Student: What surface does this nanobody cover? Its target is ribosomal RNA small subunit methyltransferase D from Alphaproteobacteria.

Target: MRIIAGRFRGQSLNSPKDDSIRPTSDRMRESLFNILSHRLRHQAIGDNDPDGPFAGLHMLDLFAGTGAFGLEALSRGAAHVTFVENAPQSLALLKSNLAKLKATAHANLLAVDATRLPKAQRPADVIFLDPPYHENLAIPALQSLQKGGWIKPSGLIIVESDSKSILPPVAGLVMDDSRAIGKSRLWFFRTESPSS

Starting nanobody: QVQLVESGGGLVQAGGSLRLSCAASGRLSNVVMSGWFRQAPGKEREFVAVVFARTGNTDYAHSVKGRFTISRDNAKNTVYLQMNSLKPEDTAVYYCAVFMLLRSGSSVEYWGQGTQVTVSS

A model of the two together, with the target as the first chain:
Amino acid sequence: MRIIAGRFRGQSLNSPKDDSIRPTSDRMRESLFNILSHRLRHQAIGDNDPDGPFAGLHMLDLFAGTGAFGLEALSRGAAHVTFVENAPQSLALLKSNLAKLKATAHANLLAVDATRLPKAQRPADVIFLDPPYHENLAIPALQSLQKGGWIKPSGLIIVESDSKSILPPVAGLVMDDSRAIGKSRLWFFRTESPSS
Amino acid sequence: QVQLVESGGGLVQAGGSLRLSCAASGRLSNVVMSGWFRQAPGKEREFVAVVFARTGNTDYAHSVKGRFTISRDNAKNTVYLQMNSLKPEDTAVYYCAVFMLLRSGSSVEYWGQGTQVTVSS
């Protein structure tokens, strides 16, 4: 598993010994970030900086695992990433990857349950969730984000699921798109305007 | 209460086309998305296509992308599935579904009874 683009391009990420790293997962992450870049520029989220659509953004990586999503975001210019992960082995890998990339100063690690988030100190512009497919954690995590105030107005939320499932609507969030990506499907949510 | 009625199924030769319709009756003021699903004998029901009510965005299963087109006529409360270049593997019962948010904030889904599509070689 490697960083695809940006200032850490080509650097390998430490991963669990029992996981196989496949070229397809790097290609799926590339596709994810191409879709995300297009949406950020088109929807005027972020600074619209010539150096990239991620410049100045705070991004949140829920169910972070090794941190592949959040570390790619940092490489592509995100100002800060908050990683949420409560598994001790995943946290150790994530810390080692941050140190390897010398990116610790741009990251905050929350060792908490993503379905019971604390109150946010700073809401995020972009939020990515990659919950385990068979544990039905996406909806509780989305509700936890809302309760904790983690979602900026006009913030973009992306949930990854398996390709055969459909993710139900969530009150208070606008669900407006989905996209197939490899063996997965991305679901796109935004906050609902208070005065729509 | 929402009721969904599918129509347009039938027998067609491989390479042919069918257009499925799903007419909805009842209160549809809070529809989030509408979709088509299918179930072949001995298999689990699988996703085919979805259209999002607010944006009109669409998405498809890989097996049907480029061949099938989902659309919605809001004036008629009807969702369509245009199926082109049909293959024997498309043989299934096709179900439409509507996904809604109630005023209480609870989500609810409604399903049609299904319509048979049979594609002969």
């Amino acid at each position: 598993m490697r960083i695809i683009a940006g200032r850490f391009r080509g650097q390998s990420l430490n991963s669990p010994k029992d996981d196989s790293i496949r070229p397809t997962s790097d290609r799926m992450r590339e596709s994810l970030f191409n879709i995300l870049s297009h949406r950020l520029r088109h929807q005027a989220i972020g600074d619209n900086d010539p150096d990239g659509p991620f410049a100045g953004l705070h991004m949140l990586d829920l169910f972070a695992g090794t941190g592949a999503f959040g570390l790619e975001a940092l490489s592509r210019g995100a100002a800060h990433v908050t990683f949420v992960e409560n598994a001790p082995q995943s946290l150790a890998l994530l810390k080692s990857n941050l140190a390897k990339l010398k990116a610790t100063a741009h990251a905050n690690l929350l060792a908490v349950d993503a379905t019971r988030l604390p109150k946010a100190q700073r809401p995020a512009d972009v939020i990515f969730l990659d919950p385990p497919y068979h544990e039905n954690l996406a909806i509780p995590a989305l509700q936890s984000l809302q309760k904790g105030g983690w979602i900026k107005p006009s913030g973009l939320i992306i949930v990854e699921s398996d390709s055969k499932s459909i993710l139900p609507p969530v009150a208070g969030l606008v669900m407006d798109d989905s996209r197939a990506i490899g063996k997965s499907r991305l679901w796109f949510f935004r906050t609902e305007s208070p005065s729509s | 209460q929402v009721q969904l009625v599918e129509s347009g199924g039938g027998l067609v030769q491989a390479g042919g086309s069918l257009r499925l319709s799903c007419a909805a009756s009842g209160r549809l003021s809070n529809v989030v998305m509408s979709g088509w699903f299918r179930q072949a004998p001995g298999k689990e029901r699988e996703f085919v296509a979805v259209v999002f009510a607010r944006t009109g965005n669409t998405d498809y299963a890989h097996s049907v992308k480029g061949r099938f087109t989902i659309s919605r006529d809001n004036a008629k409360n009807t969702v369509y599935l245009q199926m082109n270049s049909l293959k024997p593997e498309d043989t299934a019962v096709y179900y439409c579904a509507v996904f809604m948010l109630l005023r209480s904030g609870s989500s609810v889904e409604y399903w049609g009874q299904g319509t048979q599509v049979t594609v002969s070689s």

Tutor: It covers a loop around the target's I166 and P169, and strands carrying M175 through R179, R185 and W187. Numbering is sequential along each chain, not an antibody scheme. All structures and outcomes here are predicted, with no binding measured.

Student: What does the nanobody mutation pair F52->L/S107->D do? F52, in CDR2, lies against target M175 through S178 and W187; S107, in CDR3, grazes P168 and P169.

Tutor: It scores far below the starting design. No reliable pose emerges, leaving the cause unclear.

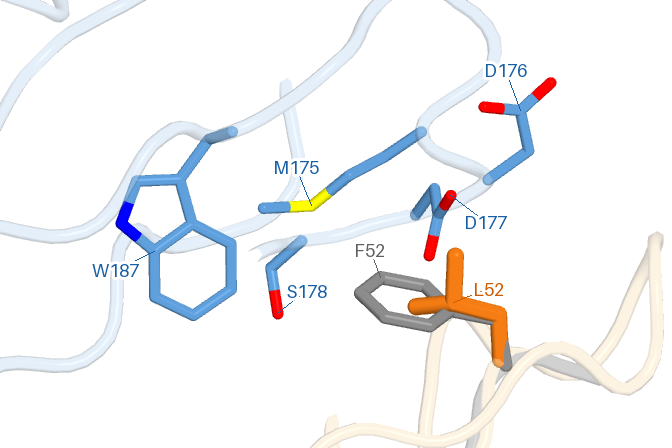
F52->L overlaid on the earlier pose near M175 and W187, with the old side chain gray, the new orange and target residues blue. The close-ups each come from a single predicted structure, whose polar contacts are dashed; a bond that most other predictions lack is treated as absent in the text.

Student: And F52->L/G105->R? G105, in CDR3, only brushes target A171.

Tutor: This variant also comes out far behind in the prediction. R105 meets A171, but the pose shifts, L52 misses S178 and W187, and nanobody D59 loses its hydrogen bond to S178. Shrinking residue 52 may leave a gap.

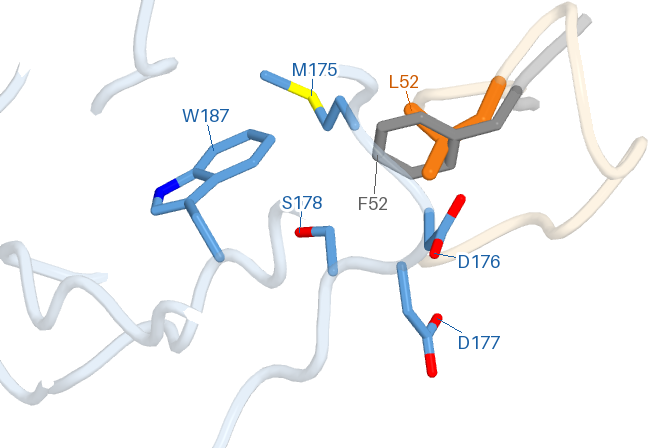
F52->L beside target M175, D177 and W187.

Student: What about F52->M/R54->G/F99->L/G105->Y? R54, in CDR2, touches target V174, and F99, in CDR3, rests on I166 and P169.

Tutor: It underperforms badly in silico, with no dependable pose. Trimming several contacting side chains may sacrifice too much packing.

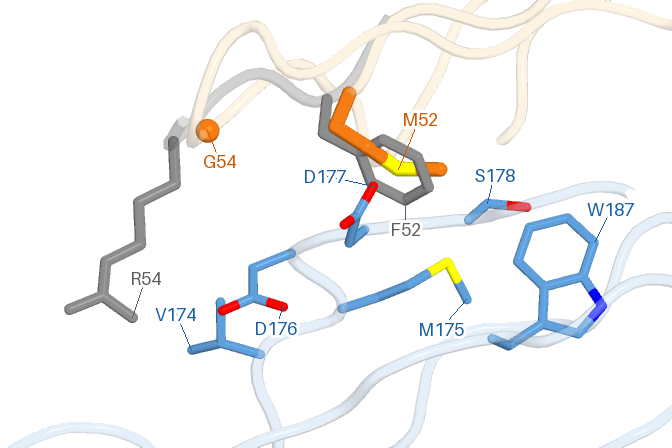
F52->M/R54->G near target V174, M175 and W187.

Student: Take M33->V/V50->L/F52->L/N57->R. M33, in CDR1, contacts target M175 and W187. In CDR2, V50 skims S178, while N57 touches D177 and hydrogen-bonds to D176's backbone.

Tutor: It scores above the start and becomes the running best. V33 contacts I166 and M175, L50 reaches S178 and W187, and L52 keeps M175 and D177. R57 forms a salt bridge with D177, despite the target's positive R39 nearby. Perhaps L50 supplies the packing L52 gives up, though no mutation can be credited alone.

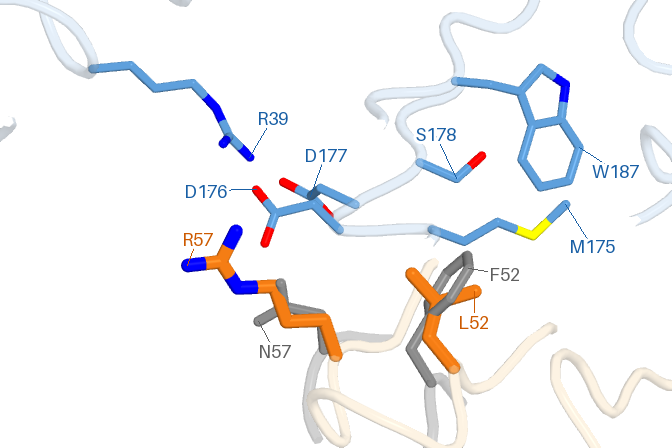
F52->L/N57->R among target R39, M175, D177 and W187.

Student: From there, R57->N/D59->F? Besides R57's bridge, D59 in CDR2 pairs with target R185, touches S178 and R179, and now hydrogen-bonds to A180's backbone.

Tutor: The prediction puts it far behind, without a trustworthy pose. Neither new side chain is charged, so losing both salt bridges is a plausible cause.

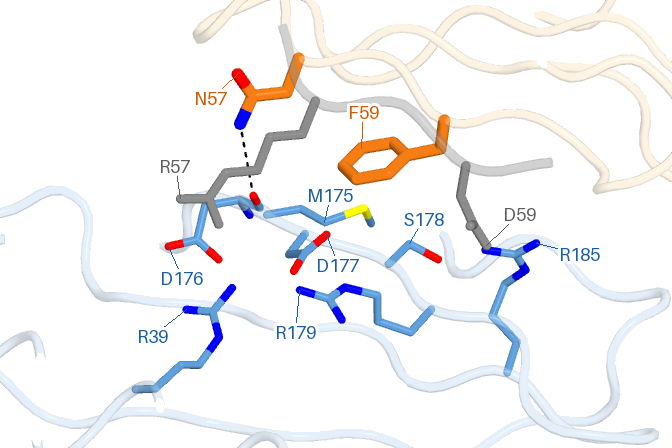
R57->N/D59->F near target D177, R179 and R185.

Student: How about V33->I/G35->D in CDR1? V33 sits against target I166 and M175, and G35 hardly reaches I166.

Tutor: That scores well below the running best. I33 adds W187, but nanobody D59 loses R179. Placing a charge beside nonpolar I166 may be costly.

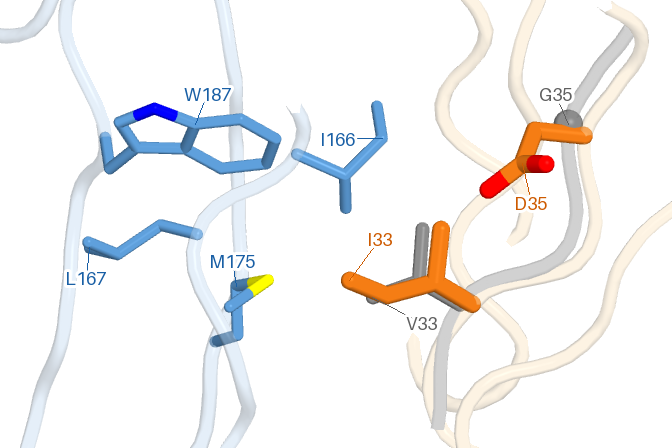
V33->I/G35->D near target I166, M175 and W187.

Student: Consider L50->M/L52->H/T58->Q/G105->M. The leucines cover target M175, D177, S178 and W187; T58's backbone hydrogen-bonds to R179, and G105 grazes A171.

Tutor: In silico it underperforms heavily. With no credible pose, the four effects cannot be separated.

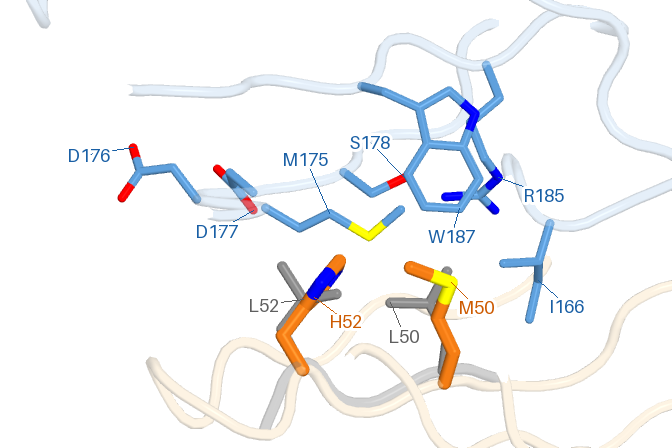
L50->M/L52->H overlaid on the earlier pose near target M175 and W187.

Student: What of V33->I/L52->Y? Both old residues touch target M175.

Tutor: It comes out far behind, and the predicted placement is uncertain. Two larger side chains might crowd M175.

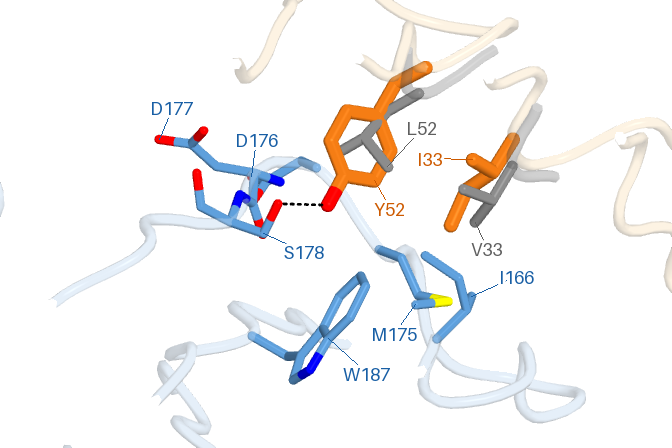
V33->I/L52->Y around target I166, M175 and D177.

Student: And R57->Y/F99->V, replacing the partner of target D177 and the ring on I166 and P169?

Tutor: The variant scores far below the running best. Y57 hydrogen-bonds to D177, R179 and S178's backbone, and V99 keeps both neighbors. However, the salt bridge goes, as does nanobody T55's hydrogen bond to D176. The new bonds may not repay those losses and the smaller side chain at 99.

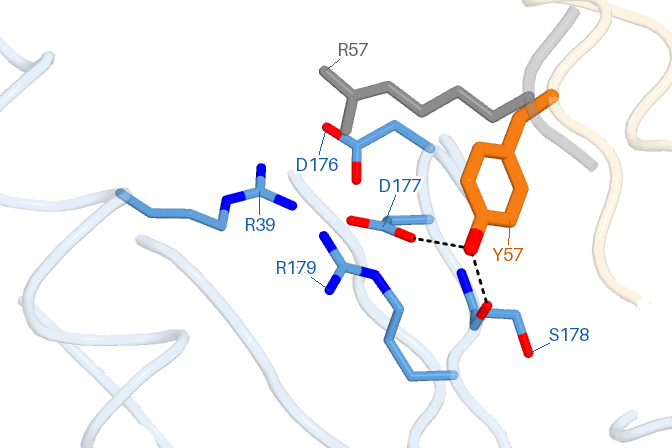
R57->Y beside target D177, S178 and R179.

Student: What happens with V32->L/V33->M/L52->F/G105->N? V32, in CDR1, contacts target P169 and M175; V33 and L52 share M175, and G105 skims A171.

Tutor: It underperforms sharply in silico, yielding no reliable pose. M33 and F52 worked with V50 at the start, but may be too bulky alongside L32 and L50.

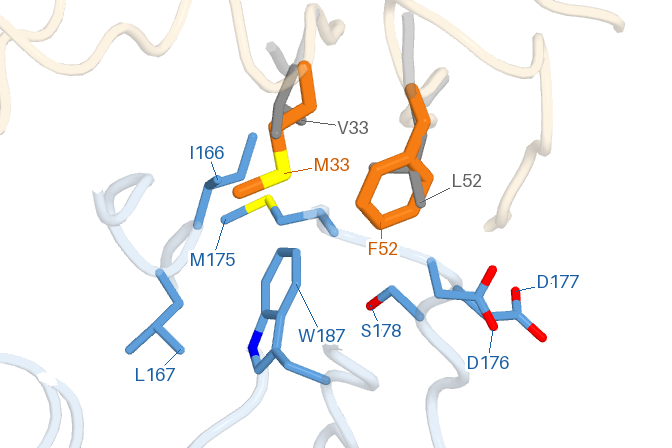
V33->M/L52->F overlaid on the earlier pose near target I166, M175 and W187.

Student: How does L50->F/R57->K/L101->V/G105->L fare? L50 meets target S178 and W187, and R57 bridges to D177. In CDR3, L101 lies along P169, V170 and A171, which G105 brushes.

Tutor: It comes out far behind in the prediction. No convincing pose is available to show why.

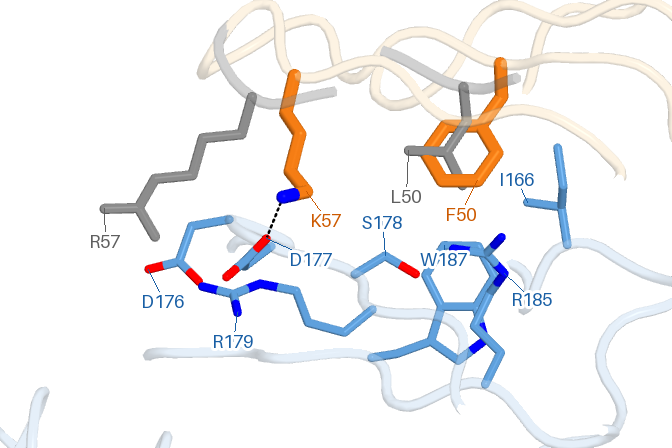
L50->F/R57->K near target D177, S178 and W187.

Student: Take G35->A/D59->E/F99->Y/S107->T. G35 grazes target I166, D59 pairs with R185, and F99 and S107 both contact P169.

Tutor: Conservative as these look, the variant scores far below the running best and has no dependable pose. Glutamate keeps the charge, so its extra length or the other mutations may be responsible.

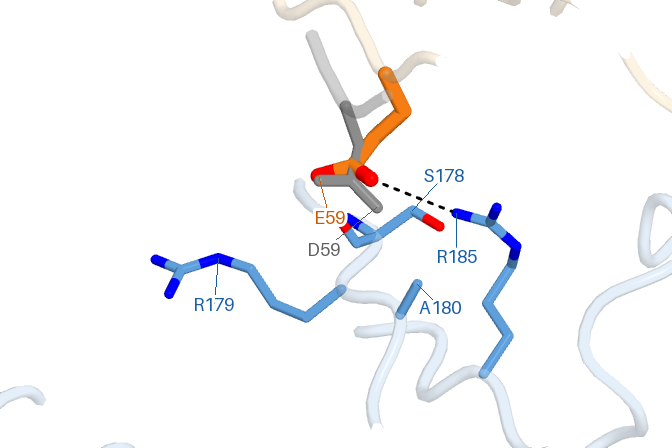
D59->E beside target R179, A180 and R185.

Student: What about L52->E/D59->Q, at the contacts with target M175 and D177, and with R185?

Tutor: It underperforms by a wide margin in silico, with no trustworthy placement. E52 could repel D177, and neutral Q59 cannot form a salt bridge.

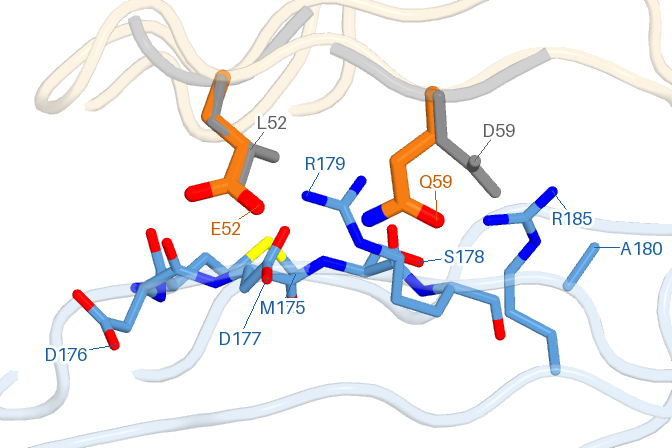
L52->E/D59->Q overlaid on the earlier pose near target D177 and R185.

Student: And G35->P/R57->K? G35 scarcely touches target I166, while R57 pairs with D177 near R39.

Tutor: This one comes out ahead in the prediction and becomes the running best. P35 rests against I166, which nanobody V33 relinquishes. K57 still touches D177 and stays near R39, but now bridges to D176. Proline's nonpolar ring probably suits I166, although lysine's contribution cannot be separated.

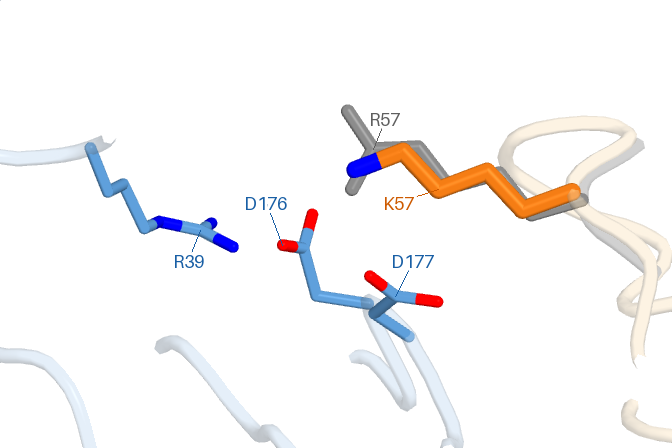
R57->K near target R39, D176 and D177.

Student: On that design, L50->F/T55->Q? L50 covers target S178 and W187; T55, in CDR2, touches D176 and hydrogen-bonds to its backbone.

Tutor: It scores below the running best. F50 adds R185 and Q55 bonds to M175's backbone instead, while nanobody D59 loses its packing against S178 and R179. The larger ring may disturb D59.

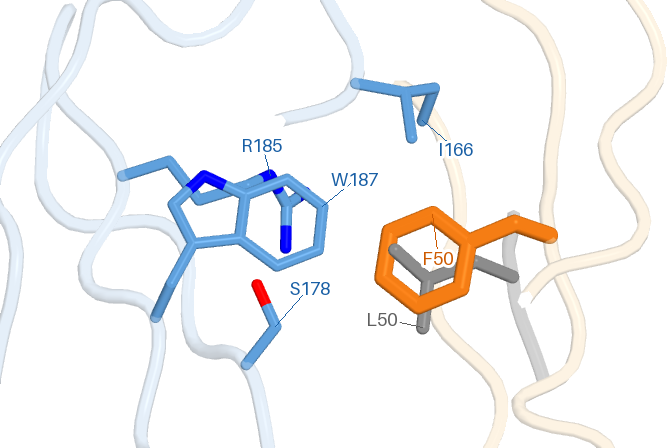
L50->F among target S178, R185 and W187.

Student: What does L50->I/D59->L/F99->Y/L101->Y do? L50 and D59 contact the target strands, including W187 and R185; F99 and L101 meet the loop around P169.

Tutor: It underperforms greatly in silico. The nanobody is modelled elsewhere, with I50 on target L93, L59 grazing S15 and L93, and the tyrosines around P88. Altering the strand and loop contacts together probably undermines the original site.

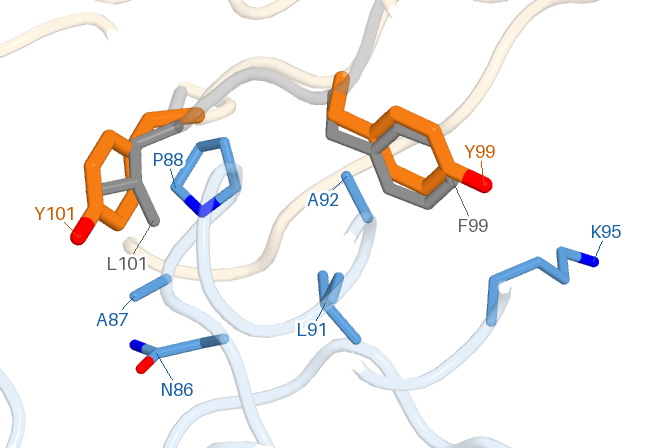
F99->Y/L101->Y, with the old nanobody overlaid on the new pose, near target N86, P88 and L91.

Student: Which design is best overall?

Tutor: The one carrying M33->V/G35->P/V50->L/F52->L/N57->K. It scores far above the start, with a confidently predicted interface.

Final nanobody: QVQLVESGGGLVQAGGSLRLSCAASGRLSNVVVSPWFRQAPGKEREFVALVLARTGKTDYAHSVKGRFTISRDNAKNTVYLQMNSLKPEDTAVYYCAVFMLLRSGSSVEYWGQGTQVTVSS

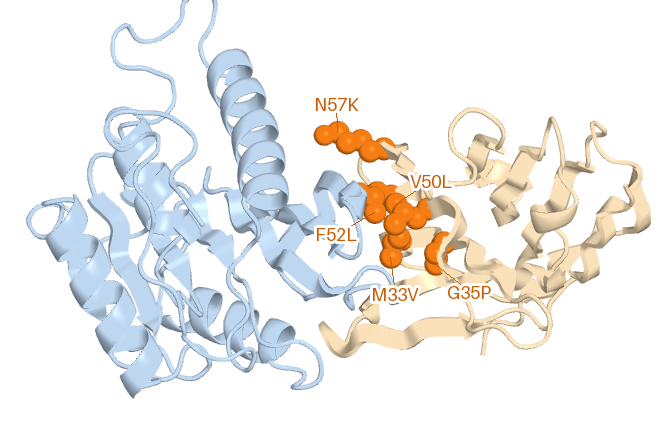
The final complex, with the target pale blue, the nanobody pale orange and side chains differing from the start as orange spheres.

Student: So what does this target want from a binder?

Tutor: The predictions favor nonpolar packing flanked by complementary charges. Nanobody V32, V33 and L52 cover target M175, while L50 covers W187. Nanobody P35, framework F37, F99 and L101 meet the loop from I166 to A171.

For polar contacts, they favor a positive residue at nanobody position 57 facing target D176 and D177, aspartate at 59 facing R185, and threonine at 55 bonding to D176's backbone. Framework E44 also pairs with target K164.

Every variant combined mutations, so individual preferences remain inferences. Still, the predictions argue against removing the charges at 57 and 59, putting acids at 35 or 52, replacing F99, crowding M175, or shrinking F52 without compensating packing nearby.